# Reshaping a nanobody against Tudor domain-containing protein 7

The starting design is a 120-residue nanobody that has no settled position on its target, the HTH OST-type domain of dog Tudor domain-containing protein 7. All structures and outcomes here come from computational prediction, not measurement.

Target: EADLVSKMLRAVLQSHKNGIALPRLQGEYRSLTGDWIPFKQLGYPTLEAYLRSVPAVVRIETSRSGEITCYAMA

Starting nanobody: ELQLVESGGGLVQAGGSLTVSCAASGDVDRIVLMGWSRQAPGKERELVAEIFRNGFIIYADTVKGRFTISRDNAKNTLYLQMNSLKPEDTAMYYCAAVTLGRGRRFSEHWGQGTQVTVSG

A model of the two together, with the target as the first chain:
Amino acid sequence: EADLVSKMLRAVLQSHKNGIALPRLQGEYRSLTGDWIPFKQLGYPTLEAYLRSVPAVVRIETSRSGEITCYAMA
Amino acid sequence: ELQLVESGGGLVQAGGSLTVSCAASGDVDRIVLMGWSRQAPGKERELVAEIFRNGFIIYADTVKGRFTISRDNAKNTLYLQMNSLKPEDTAMYYCAAVTLGRGRRFSEHWGQGTQVTVSG
Repeated sequence: EADLVSKMLRAVLQSHKNGIALPRLQGEYRSLTGDWIPFKQLGYPTLEAYLRSVPAVVRIETSRSGEITCYAMA
Repeated sequence: ELQLVESGGGLVQAGGSLTVSCAASGDVDRIVLMGWSRQAPGKERELVAEIFRNGFIIYADTVKGRFTISRDNAKNTLYLQMNSLKPEDTAMYYCAAVTLGRGRRFSEHWGQGTQVTVSG
């Protein structure tokens, strides 16, 4: 289950070479899979907490204005 | 549930071409990706290619430029066109699909495999 979520997340991120803003990530994931990233069912209180738990899949950058962008890890 | 049946395997000369097929039946509307993996004797199963519902495709480096994955949604059939075959491509080729069901759980489904043997 967690491995398949990570696989789908990687596919979404790989499709966006310039990264995905955090507010848009769930929409892109849903477009691929038909459902939301299930971070609460995976044991995380927020989407950001889940993403920080999978650094092999996603790299998070925060801009000076506080905007978060997600990138695929190679 | 979801059933996957591979076909089209066989014996082919090095440098040749072959297409393997995977017919999907049952709960096909919940498929979020389909793909091919292969296993040679004495080796671990390895990913060959995947195609996601949104059209995104991934290939293993060892097959890029030689293999093409495609899906015919009207027939619910996955294809792998294999060109420029090498003896190293000899393996059992397995079709796989991932579905998203009730309760937001992914399920992984596998076929029985089709043998591809490349001689020469």

Numbering is sequential along each chain, without an antibody scheme. Each round changes the baseline, meaning the best design so far.

## Round 1: L33Y

Problem: Does L33Y, in the binder's CDR1 loop, bring stronger binding than the baseline's?

Solution: No, predicted binding weakens. Neither version docks reliably, so contacts cannot explain why.

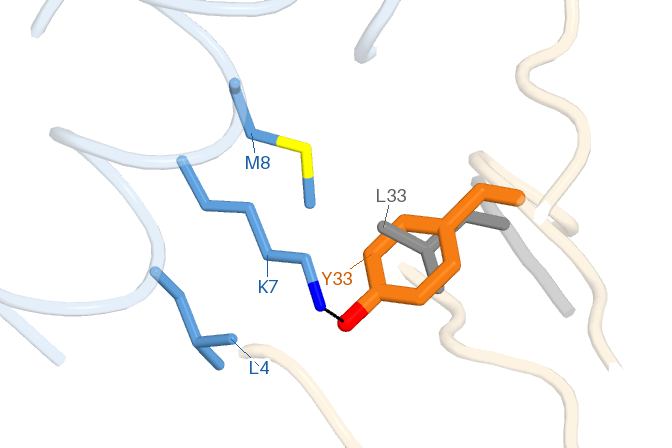
L33Y, with the old side chain in gray, the new one in orange, and target L4, K7 and M8 in blue. Throughout, dashed lines are the polar contacts of just the one model drawn; the text goes by what most predictions agree on, which may be fewer bonds.

## Round 2: F56S and F106N

Problem: A variant with F56S in CDR2 and F106N in CDR3 binds about as well as the baseline. True or false?

Solution: False; it is predicted to bind worse. Both aromatic rings give way to small polar groups, but the placement stays uncertain and neither change can be blamed alone.

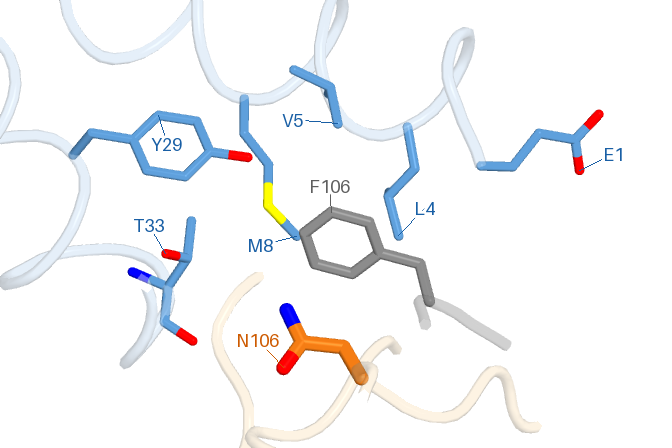
F106N with target E1, L4, V5, M8, Y29 and T33.

## Round 3: L33Y and R105I

Problem: Does pairing L33Y with R105I in CDR3 push affinity up or down?

Solution: Down, in the prediction. Swapping a positive charge for a hydrophobic branch does not rescue the tyrosine, and there is still no dependable interface to inspect.

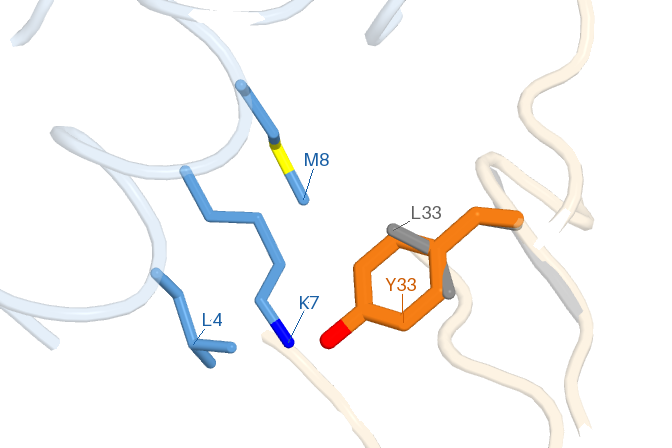
L33Y beside target L4, K7 and M8.

## Round 4: L33Y and N54W

Problem: With L33Y plus N54W in CDR2, does the binder become less sticky?

Solution: No, it is predicted to be slightly stickier, and both changes enter the baseline. A defined pose emerges. Binder Y33 rests against target K7 and M8, while W54 covers target A11, V12, L32 and T33 and hydrogen-bonds to S15.

Tryptophan offers a broad hydrophobic face and a polar NH, a plausible match for this patch between helices. Since L33Y alone did worse, W54 probably drives the gain.

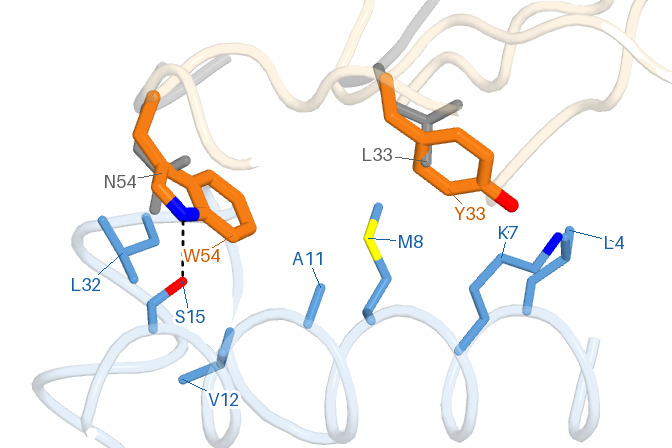
N54W and L33Y with target L4, K7, M8, A11, V12, S15 and L32.

## Round 5: W54R

Problem: Does W54R strengthen binding over the baseline?

Solution: No, modelled binding weakens. The defined pose disappears, along with tryptophan's packing and its bond to target S15. A flexible, charged arginine likely suits this largely nonpolar patch poorly.

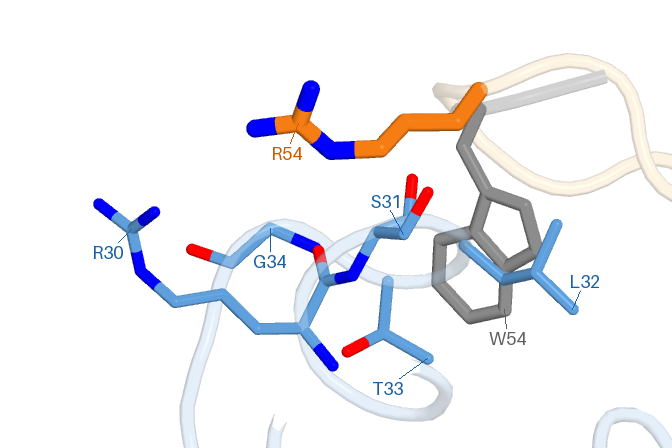
W54R, with the old binder laid onto the new pose near target R30, S31, L32, T33 and G34.

## Round 6: R53Y

Problem: R53Y, in CDR2, leaves binding about equal to the baseline's. True or false?

Solution: False; computed binding is worse. Binder R53 hydrogen-bonds to the backbone of target L32 and T33, whereas the tyrosine variant finds no reliable placement. Arginine may be better at engaging the exposed carbonyls at this helix end.

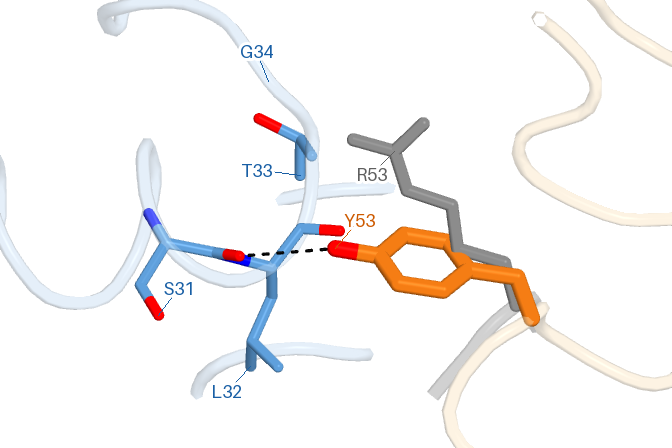
R53Y beside target S31, L32, T33 and G34.

## Round 7: F56L

Problem: Which way does F56L, in CDR2, move affinity?

Solution: Up, by a large predicted margin, and L56 joins the baseline. Phenylalanine touches target A11, Q14 and S15; leucine keeps only A11. Binder V32 also loses target T33, binder F106 loses target V5, and binder R104 approaches the like-charged target R30.

These contacts do not explain the gain. Perhaps the smaller side chain fits more comfortably against the helix.

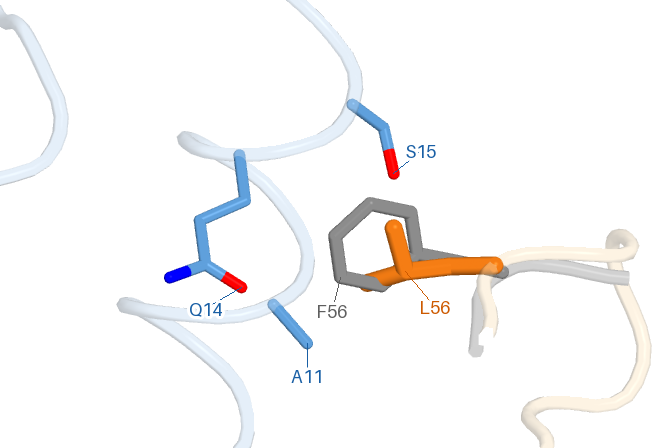
F56L with target A11, Q14 and S15.

## Round 8: R104Y

Problem: Does R104Y, in CDR3, make the binder less sticky?

Solution: Yes, it is predicted to be less sticky. Arginine lies against target D35 and hydrogen-bonds to the G34 backbone, though it sits near target R30. Tyrosine removes that charge pairing, contacts target D35, P38 and Q41, and hydrogen-bonds with D35 and Q41. Losing the G34 bond may matter, but the contacts give no clear answer.

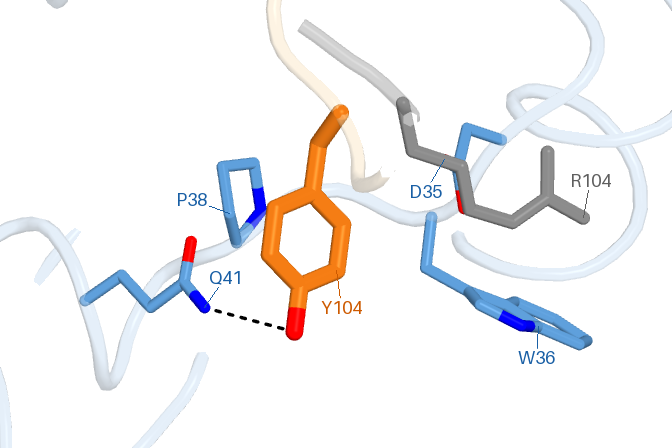
R104Y, with the old binder laid onto the new pose near target D35, W36, P38 and Q41.

## Round 9: F106M

Problem: Does F106M, in CDR3, produce tighter binding than the baseline's?

Solution: No, predicted binding weakens sharply. Phenylalanine meets target L4 and M8, and methionine keeps both while adding V5. Binder F52 and W54 gain target M8, but binder R53 loses its bond to the target T33 backbone. Binder R104 leaves target D35 and R30 for a salt bridge with E1.

The rigid ring may hold the interface in an arrangement that flexible methionine cannot maintain.

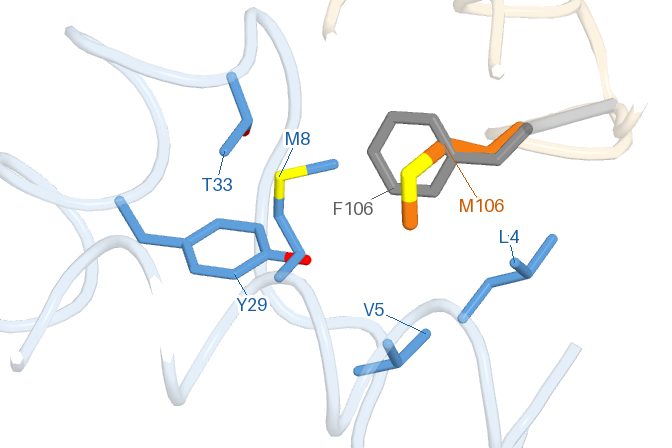
F106M with target L4, V5, M8, Y29 and T33.

## Round 10: I58F

Problem: The I58F variant, changed in CDR2, and the baseline bind about equally. True or false?

Solution: False; the variant is expected to bind worse. Isoleucine only grazes target Q14, and phenylalanine finds no lasting partner. Binder F106 gains target V5 and binder R104 moves away from target R30, yet neither shift accounts for the decline. The added bulk seems to go unused.

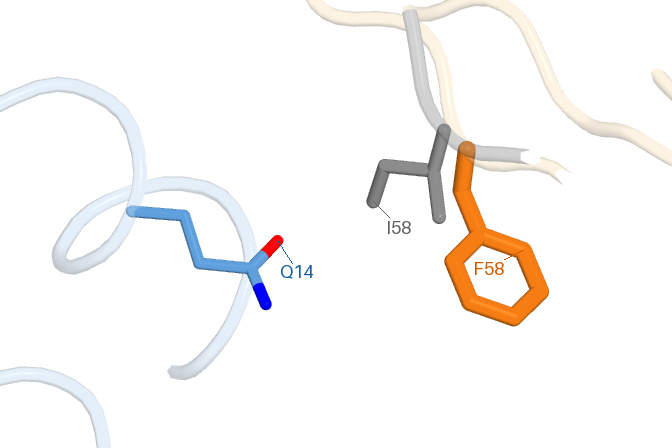
I58F beside target Q14.

## Round 11: V98I

Problem: Does V98I, in CDR3, raise or lower affinity?

Solution: It raises predicted affinity, and I98 is carried forward. Valine reaches only target M8, while isoleucine spans L4, K7 and M8. Binder F52 gains target K7 and M8, and binder F106 gains V5. Meanwhile, binder Y33 releases target M8 and binder R104 leaves target R30.

The extra carbon plausibly fills spare room against the helix while preserving valine's branched, hydrophobic character.

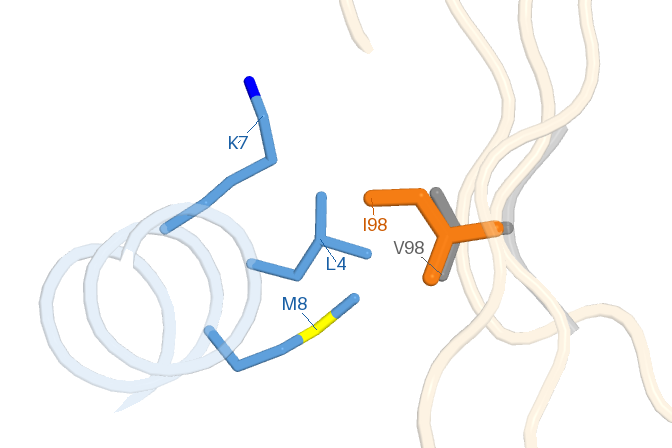
V98I with target L4, K7 and M8.

## Round 12: W54N

Problem: With W54N restoring the original residue, is the binder less sticky?

Solution: Yes, far less sticky in the prediction. Asparagine retains the bond to target S15 and contact with L32, but gives up A11, V12 and T33. Despite some new contacts nearby, binder R53, L100 and E108 lose their links to target T33, D35 and L4, respectively. Tryptophan's value therefore seems to lie in its broad surface, beyond the hydrogen bond.

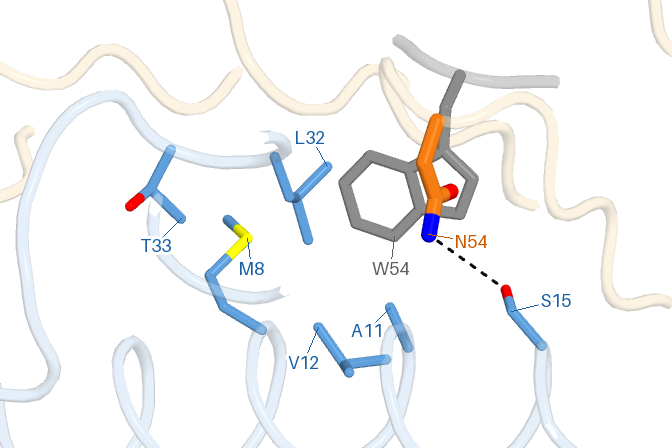
W54N with target M8, A11, V12, S15, L32 and T33.

## Round 13: R104H and S107M

Problem: Do R104H and S107M, both in CDR3, bring stronger binding?

Solution: No; modelled binding roughly matches the baseline, which stays. Histidine keeps arginine's contact with target D35 and adds hydrogen bonding to it. Binder position 107 merely brushes target L4 with either side chain.

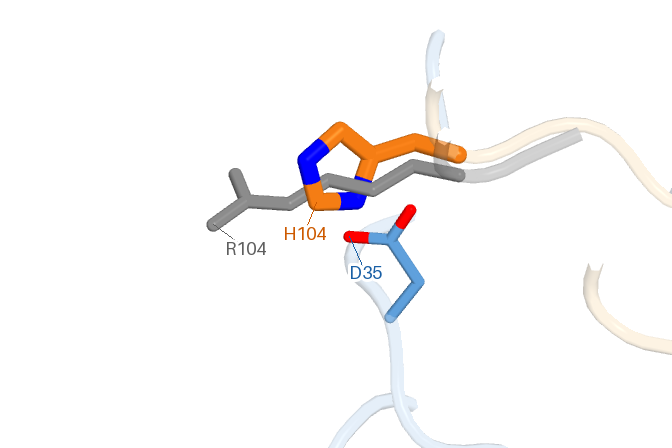
R104H beside target D35.

## Round 14: W54F and L56Y

Problem: W54F and L56Y together leave binding about the same. True or false?

Solution: False; predicted binding is far worse. In the baseline, binder W54 bridges the helices and L56 touches target A11, but the variant has no trustworthy pose. A smaller ring at 54 or crowding at 56 could be responsible, and this round cannot separate them.

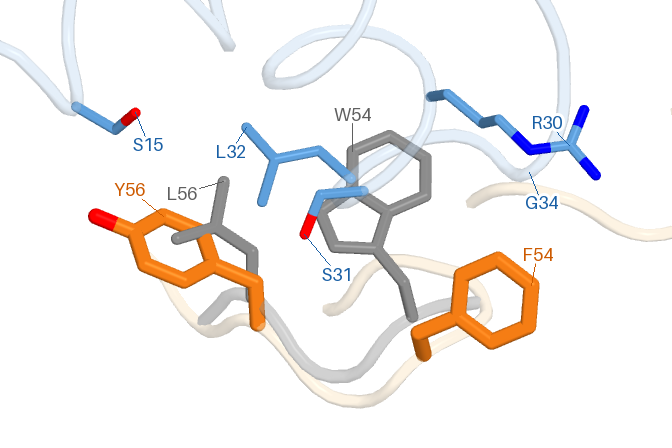
W54F and L56Y, with the old binder laid onto the new pose near target S15, R30, S31, L32 and G34.

## Round 15: E108W

Problem: Does E108W, in CDR3, push affinity up or down?

Solution: Neither, it seems from the prediction, so E108 stays. Glutamate already touches target L4. Tryptophan adds K7, and binder F106 gains a backbone hydrogen bond with target E1, but binder F52 loses K7. These shifts may cancel out.

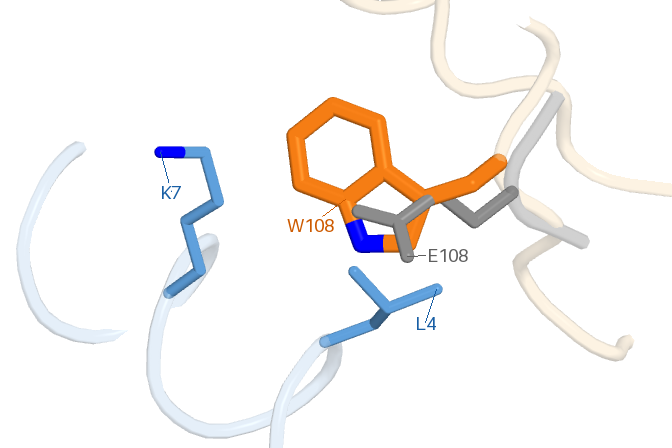
E108W with target L4 and K7.

## The final design: L33Y, N54W, F56L and V98I

The best design comes from round 11 and is predicted to bind far better than the start, with a confidently modelled interface.

Final nanobody: ELQLVESGGGLVQAGGSLTVSCAASGDVDRIVYMGWSRQAPGKERELVAEIFRWGLIIYADTVKGRFTISRDNAKNTLYLQMNSLKPEDTAMYYCAAITLGRGRRFSEHWGQGTQVTVSG

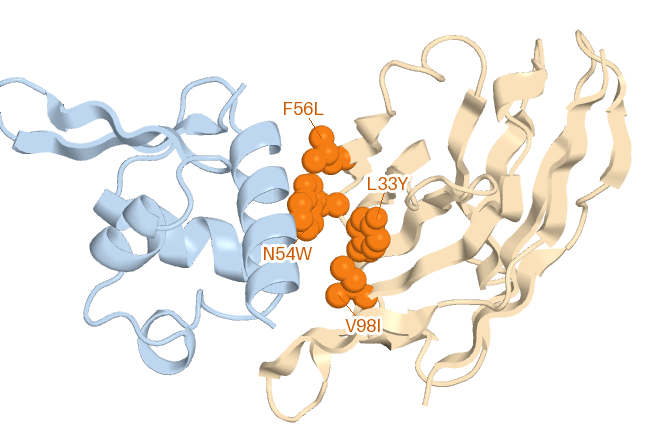
The final complex, with the target in pale blue, the binder in pale orange, and side chains that differ from the start as orange spheres.

## What this target wants

The predictions favor hydrophobic coverage of the target's helical face. On the binder, that means tryptophan at 54 across target A11, V12, L32 and T33, compact leucine at 56, and isoleucine at 98 with phenylalanine at 106 around target L4 and M8. Binder V32, Y33 and F52 add packing, although Y33 shows no benefit by itself.

Polar contacts surround this core. Binder R53 engages the backbone of target L32 and T33, while binder E50 and R105 form salt bridges with target K7 and E1, respectively.

The predictions disfavor arginine or asparagine at 54, methionine at 106, tyrosine at 53 or 104, and phenylalanine at 56 or 58. They appear to reward a well-fitted core more than extra contacts at its edge.